Our target is a WG repeat-containing protein from Flavobacteriia, possibly just one domain of it: MKKYLLLLLLSVSLNGMAQEKNHYKKVFNYGEYKTDWALVQNITGTYGFINKEGKEVVPAIYLKIYPFETHKNKKYALIKNVAGAYGFIDENGQEAVKAIYWKKEEATQQLTMLTKK

Our starting binder is a nanobody of 119 residues: EVQLVESGGGLVQAGGSLRLSCAASGFTDPALYMYWYRQAPGKQRVVVAIISSDGKKAMSNSVKGRFTISRDNAKNTVYLQMNSLKPEDTAVYYCARLGRSGNLYVLHWGQGTQVTVSS

Co-folded model of the target and the binder:
Amino acid sequence: MKKYLLLLLLSVSLNGMAQEKNHYKKVFNYGEYKTDWALVQNITGTYGFINKEGKEVVPAIYLKIYPFETHKNKKYALIKNVAGAYGFIDENGQEAVKAIYWKKEEATQQLTMLTKK
Amino acid sequence: EVQLVESGGGLVQAGGSLRLSCAASGFTDPALYMYWYRQAPGKQRVVVAIISSDGKKAMSNSVKGRFTISRDNAKNTVYLQMNSLKPEDTAVYYCARLGRSGNLYVLHWGQGTQVTVSS
């Protein structure tokens, strides 16, 4: 009974873990940033997110991802890309503010303008 | 194999203009971002311009008003129009592309093109 259950768990784990482990140097705990998402670091050292199915919901391309913060009843996370430019991602993993702003304050101003509507 | 090839560099007098091109080939996915960087003698490589996939763009403060990044998606080419050139613009200019390579997103670099601005 334990051996049969272990074989089933190993089979599922090996398929999912083999695919995800080949992409990531580290997988952090789920829920630290957003429910059902885990921060991941790829082998080049940049960050993204996976969901519980192991799907990459945010590409692992950011030098830094900051905690989600509320802006006008929606949550956004500040991101810094490899060129050192800032933007924001939304709760769907999309860049609501493209990472083209040299200062955090500039990116925040763009987010404020977008959420004004 | 994927490749980025810069062209259009050369020697130009101060006040002159150059247009750099960066031709991308072999990529199967759209680029998320394209960049121009430059590296002056004895200095670190620094970003000069950014363009996103939807055409939003920014120039660094040191070149804002003089340089303009643009893209032609049909030709898979990014341009840097460089006007009112100064001797301090002398550098190797690099194209860079943030996009997919296999299962990873990576920053790909071109070989660079020399720009020399004489006083």
């Amino acid at each position: 009974m334990k051996k049969y259950l272990l074989l089933l768990l190993l089979s599922v784990s090996l398929n999912g873990m083999a695919q995800e482990k080949n992409h990531y140097k580290k997988v952090f705990n789920y829920g630290e940033y957003k429910t059902d998402w885990a921060l991941v670091q790829n082998i080049t050292g940049t960050y993204g997110f996976i969901n519980k199915e192991g799907k990459e919901v945010v590409p692992a391309i950011y030098l830094k991802i900051y905690p989600f913060e509320t802006h006008k009843n929606k949550k956004y996370a500040l991101i810094k890309n490899v060129a050192g430019a800032y933007g924001f991602i939304d709760e769907n993993g999309q860049e609501a503010v493209k990472a083209i702003y040299w200062k955090k304050e500039e990116a925040t101003q763009q987010l404020t303008m977008l959420t004004k509507k | 194999e994927v490749q980025l090839v810069e062209s259009g560099g050369g020697l130009v007098q101060a006040g002159g203009s150059l247009r750099l091109s960066c031709a991308a080939s072999g990529f199967t996915d759209p680029a998320l971002y394209m960049y121009w960087y430059r590296q002056a003698p004895g200095k670190q490589r620094v970003v000069v311009a950014i363009i996103s996939s939807d055409g939003k763009k920014a120039m660094s403060n040191s070149v804002k008003g003089r340089f303009t990044i643009s893209r032609d998606n049909a030709k898979n080419t990014v341009y840097l129009q460089m006007n009112s050139l100064k001797p301090e613009d002398t550098a190797v200019y690099y194209c860079a592309r943030l996009g997919r390579s296999g299962n990873l997103y990576v920053l790909h670099w071109g070989q660079g093109t020399q720009v020399t601005v004489s006083s």

Every structure and outcome here is a computer prediction, and none has been measured. Numbering runs sequentially along each chain and follows no antibody scheme.

All three binding loops meet the target. In CDR1, Tyr33 hydrogen-bonds to the target's Glu95 and Ala99 backbone, and Tyr35 to its Asn81. In CDR2, Ile50 and Ala58 rest against the target's Ile100 and Trp102, Ser52 lies against its Lys98, and the Met59 backbone hydrogen-bonds to its Trp102. Framework Val47 touches the target's Ala83 and Trp102. In CDR3, Leu98, Tyr105 and Leu107 share a nonpolar surface made of target Pro59, Ile61 and Val82. This design is our first template, the best design so far, on which each mutant is built.

Do I50S and M59Y impair binding to the target? Yes, predicted binding is severely impaired. Serine removes the branched hydrocarbon that meets target Ile100 and Trp102, while position 59 binds through its backbone, which tyrosine also has. Lost packing is a plausible cause, but the mutant cannot be placed reliably on the target, so its contacts are unknown.

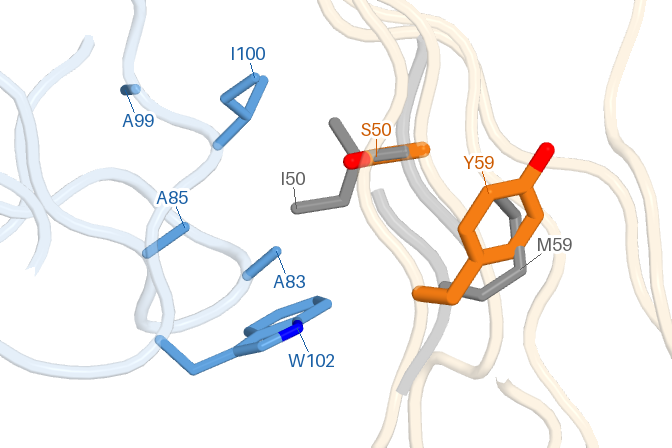
I50S and M59Y are overlaid on the template's pose near target Ile100 and Trp102, with old side chains gray, new ones orange and target residues blue. In every panel, a dashed line is a polar contact in that particular model; some don't hold up in repeat predictions, and the text doesn't count them.

Compared with the template, does the mutant with Y35F and S52R bind better? No, predicted binding declines sharply, and no dependable arrangement emerges. Phenylalanine lacks the hydroxyl that bonds to target Asn81, and arginine brings a long, positive side chain beside target Lys98, also positive. Either could be responsible.

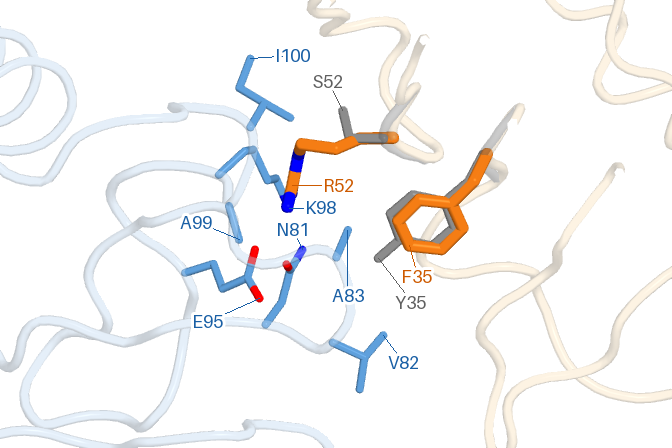
Y35F and S52R are overlaid on the template's pose near target Asn81 and Lys98.

Would you say S52K with Y105N hurts or helps? It hurts badly in the prediction, leaving the binder's placement uncertain. Lysine again puts positive charge near target Lys98, while asparagine gives up the ring that covers target Pro59 and Ile61. Repulsion and lost nonpolar contact may both contribute.

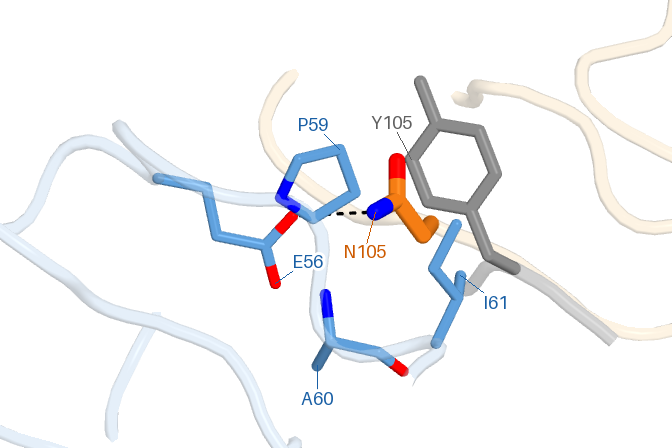
Y105N is shown with target Glu56, Pro59, Ala60 and Ile61.

Do D54R, L104T and Y105H together impair binding? Yes, modelled binding is far weaker, with no trustworthy fit. In the template, Asp54 only grazes target Lys98, as Leu104 does target His23 and Asn42. Arginine reverses a charge near that lysine, and histidine offers target Pro59 and Ile61 a smaller, more polar ring, but we cannot separate these effects.

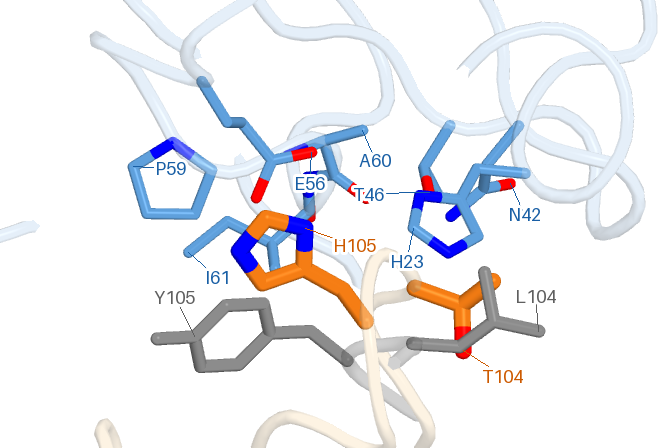
L104T and Y105H are overlaid on the template's pose near target His23, Asn42, Pro59 and Ile61.

Does the mutant carrying I50S and L104R improve on the template? No, expected binding falls steeply, and its position on the target is unresolved. Serine presumably costs the packing against target Ile100 and Trp102, while arginine puts a charge where leucine makes only light contact.

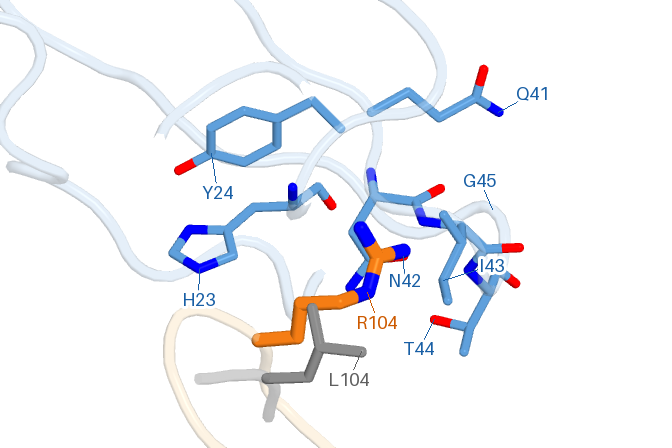
L104R is overlaid on the template's pose near target His23, Asn42 and Ile43.

Do K56G and Y105W hurt or help? They help predicted binding, and this mutant becomes the template. Trp105 keeps the contacts with target Pro59 and Ile61, reaches its Ala60 and hydrogen-bonds to its Glu56. A broad ring bearing an NH donor seems well suited to a nonpolar patch with an acidic edge. Gly56 gives up a glancing contact with target Lys98, perhaps easing repulsion between lysines. Elsewhere, the binder's Arg100 gains a salt bridge to target Glu56, Tyr35 meets target Val82, and Ile50 trades target Ile100 for Ala83.

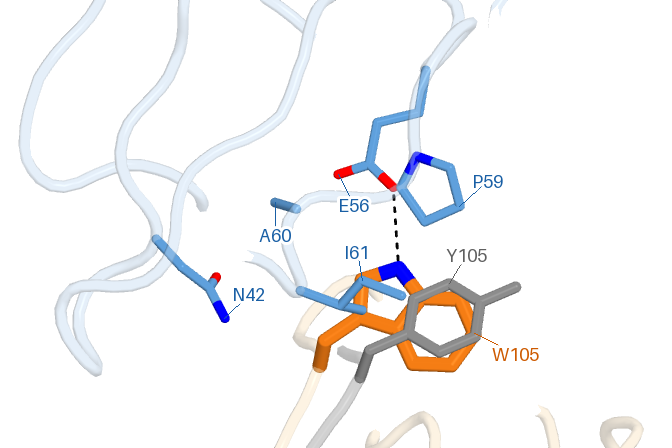
Y105W is shown with target Glu56, Pro59, Ala60 and Ile61.

Is binding impaired by Y33K and N103L? Yes, it is predicted to be much poorer, and the complex cannot be modelled with confidence. Lysine might complement target Glu95, but it replaces a ring that lies against Glu95 and Ala99 and bonds to both. Leucine may also disturb the loop where the binder's Asn103 touches target His23 and makes a backbone hydrogen bond to it.

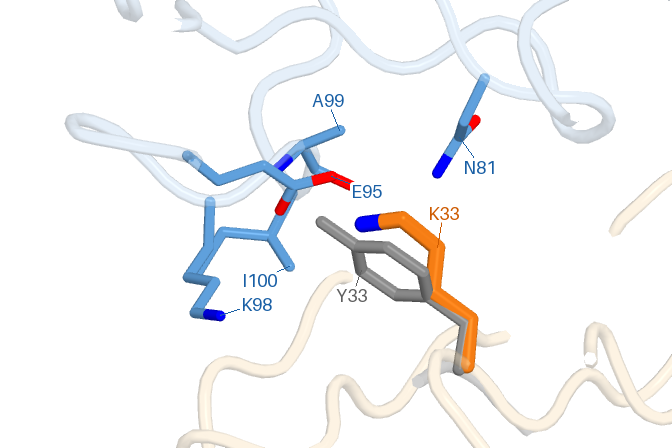
Y33K is overlaid on the template's pose near target Glu95 and Ala99.

Set beside the template, does the mutant with Y33D and M59Y bind better? Yes, computed binding improves, and both mutations are carried forward. Yet Asp33 loses the tyrosine's bonds and packing and sits near the like charge of target Glu95, while Asn103 loses its bond to target His23. Tyr59 simply keeps the backbone bond to target Trp102. The binder's Ser53 does gain a hydrogen bond to target Lys98, but the contacts do not readily explain this result.

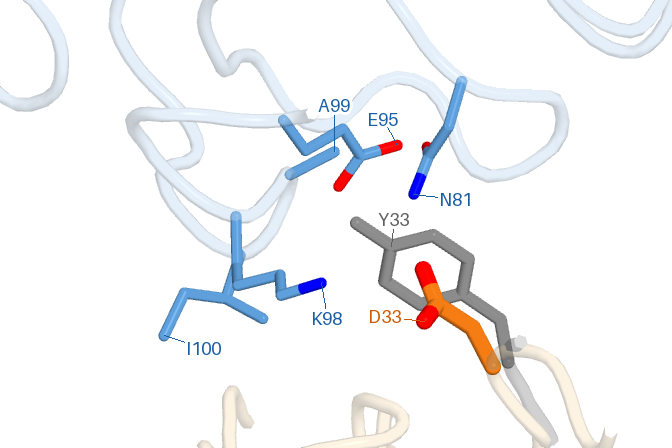
Y33D is shown with target Glu95, Lys98 and Ala99.

Does combining I50L, G56L and W105V hurt or help? It hurts greatly in the model, and no reliable placement is found. Valine is probably too short to span target Pro59 through Ile61, and its side chain cannot bond to target Glu56. The leucines also alter the shape facing target Ala83 and Trp102 and add bulk near its Ile100.

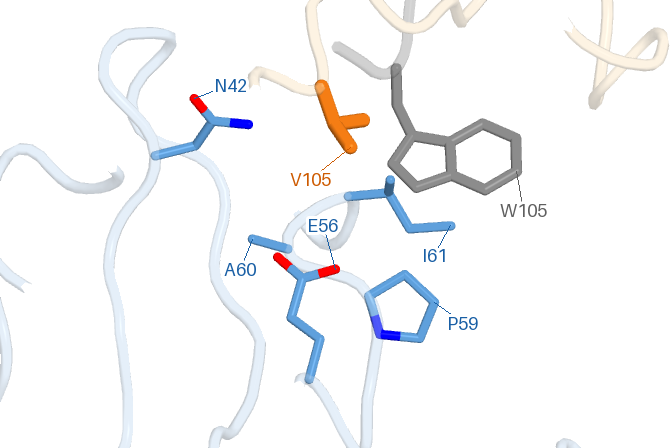
W105V is shown with target Glu56, Pro59, Ala60 and Ile61.

Do L104R and W105Y weaken binding? Yes, the predicted loss is large. Arg104 retains leucine's contacts with target His23 and Ile43 and adds Asn42, though its charge may suit that spot poorly. Tyr105 still covers target Pro59 and Ile61 but loses Ala60 and the bond to Glu56, which likely accounts for part of the decline.

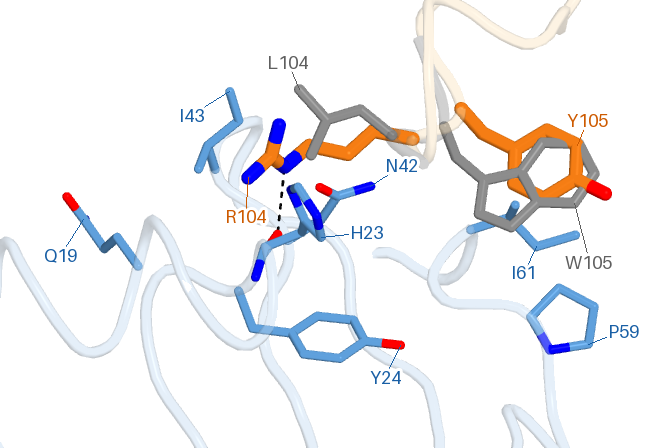
L104R and W105Y are shown with target His23, Asn42, Ile43, Pro59 and Ile61.

Is the mutant with S52N and A58L a better binder than the template? No, it is predicted to be far worse. Leu58 adds target Tyr101 to alanine's contacts, but Asn52 moves from target Lys98 to Ile100, and the binder's Ser53 and Asp54 both lose hold of that lysine. The larger side chains may be levering CDR2 away from it.

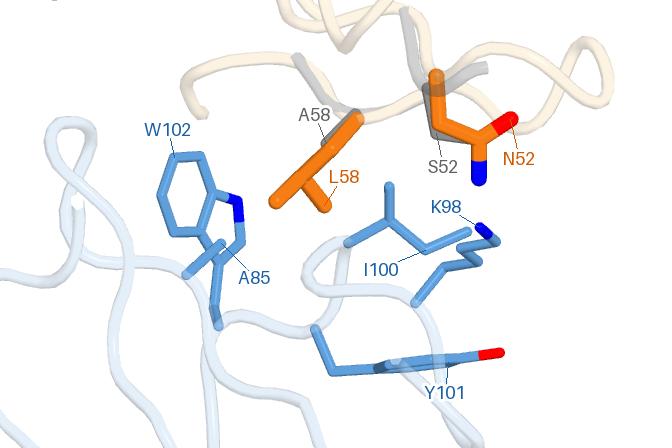
S52N and A58L are shown near target Lys98, Ile100, Tyr101 and Trp102, with the template overlaid on the mutant's pose.

Would D33Y, I50S and N103G together hurt or help? They hurt, with far weaker predicted binding and no settled pose. Tyrosine at 33 has fitted before, so suspicion falls on Ser50, which offers little to target Ala83 and Trp102, and Gly103, which removes a side chain beside target His23 and may loosen CDR3.

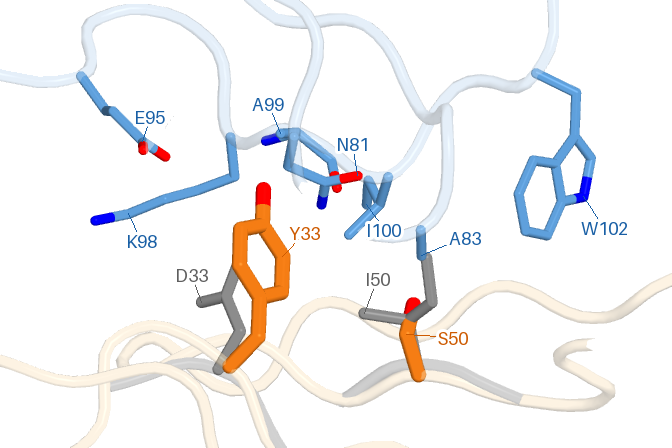
D33Y and I50S are overlaid on the template's pose near target Ala83, Glu95 and Trp102.

Do D33Y, K57T and L98E impair binding? No, they improve predicted binding, and all three enter the template. Tyr33 regains its packing and hydrogen bonds with target Glu95 and Ala99, and the like-charge pairing disappears. Thr57 only brushes target Ile100, as lysine does, and Glu98 keeps leucine's contact with target Ile61. The tyrosine is the most visible change, although no mutant tests it alone.

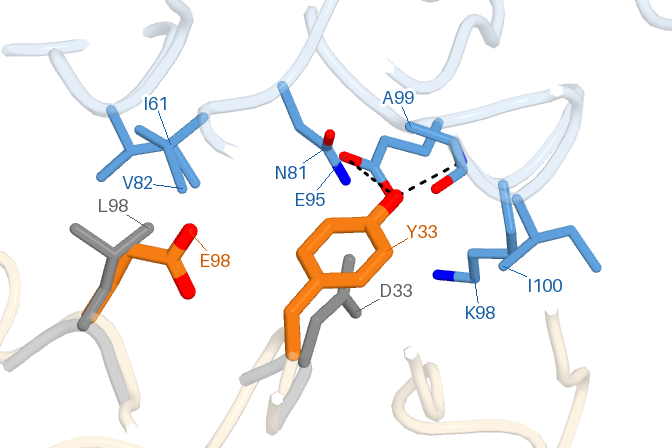
D33Y and L98E are shown with target Ile61, Glu95 and Ala99.

Relative to the template, do I50S and S52A improve binding? No, modelled binding declines. Ala52 still lies against target Lys98, but Ser50 makes no lasting contact, whereas isoleucine reaches target Ala83 and Trp102. That suggests this part of the target needs nonpolar bulk, though losing the hydroxyl at 52 could matter too.

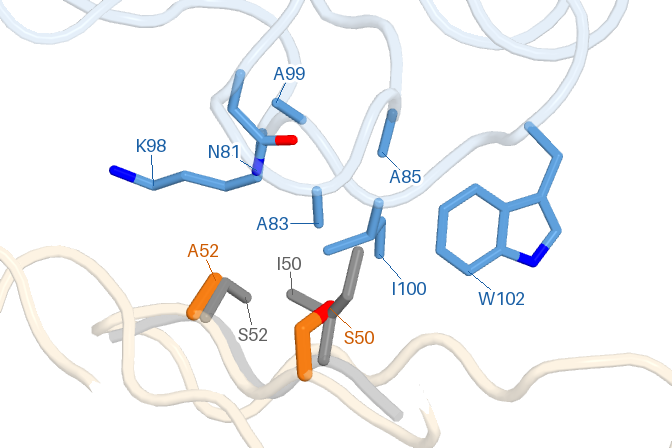
I50S and S52A are shown with target Ala83, Lys98 and Trp102.

Do G56K and W105Y hurt or help? They hurt predicted binding. Lys56 makes more contact than glycine, against target Lys98 and Ile100, but brings two positive charges together. Tyr105 retains a backbone bond to target Asn42 and its hold on target Pro59 and Ile61, yet loses Ala60 and the Glu56 bond. So glycine and tryptophan are again preferred as a pair.

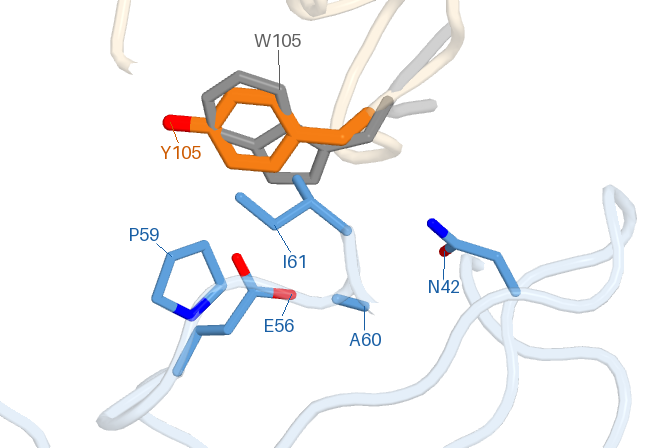
W105Y is shown with target Asn42, Glu56, Pro59, Ala60 and Ile61.

Is binding impaired by L32N, L104R and W105Y? Yes, computed binding drops a long way. Asn32 settles against target Ile61, which leucine only skims, and Arg104 adds hydrogen bonds to the backbone of target Asn22 and His23. Tyr105, however, again gives up target Ala60 and Glu56. The new contacts apparently cannot offset that loss, or the possible cost of taking polar groups out of water.

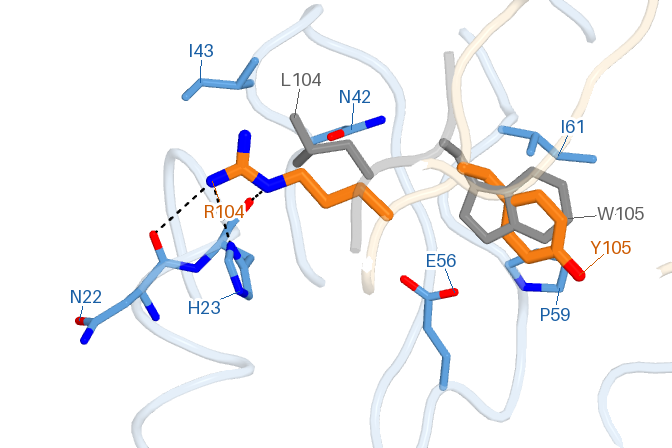
L104R and W105Y are shown with target Asn22, His23, Glu56, Pro59 and Ile61.

The best design overall is the template formed by D33Y, K57T and L98E: EVQLVESGGGLVQAGGSLRLSCAASGFTDPALYMYWYRQAPGKQRVVVAIISSDGGTAYSNSVKGRFTISRDNAKNTVYLQMNSLKPEDTAVYYCAREGRSGNLWVLHWGQGTQVTVSS

It differs from the start by K56G, K57T, M59Y, L98E and Y105W, with position 33 back at tyrosine. Its predicted binding is far better than the start's, and its interface is modelled with confidence.

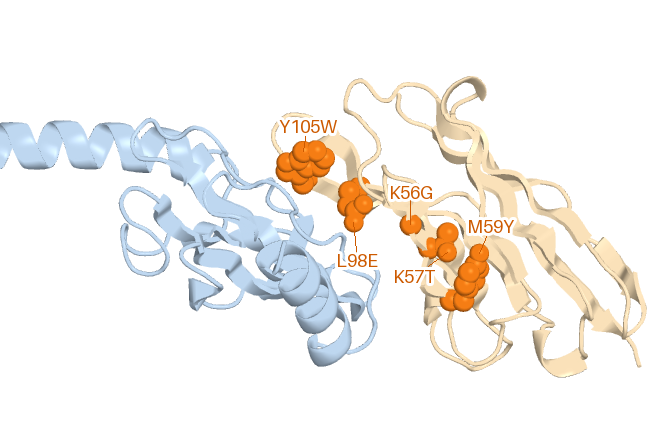
The whole final complex shows the target in pale blue and the binder in pale orange, with side chains that differ from the start as orange spheres.

What, then, does this target want from a binder? The predictions favor tryptophan at 105, covering target Pro59, Ala60 and Ile61 and bonding to its Glu56, with the binder's Arg100 pairing with the same acid. They favor isoleucine at 50 which, with Val47 and Ala58, presents a nonpolar face to target Ala83, Ile100 and Trp102. The best design also sets Tyr33 against target Glu95 and Ala99, Tyr35 against target Val82 and Ala83, and Leu104 against target His23 and Ile43. Near target Lys98, the preference is for small residues, with serines at 52 and 53 and glycine at 56.

The predictions argue against serine at 50, smaller side chains at 105, arginine at 104, and added bulk or positive charge near target Lys98. Position 33 is less clear, since aspartate also appears in an improved mutant. Because the mutations always come in groups, each of these preferences is an inference from combinations.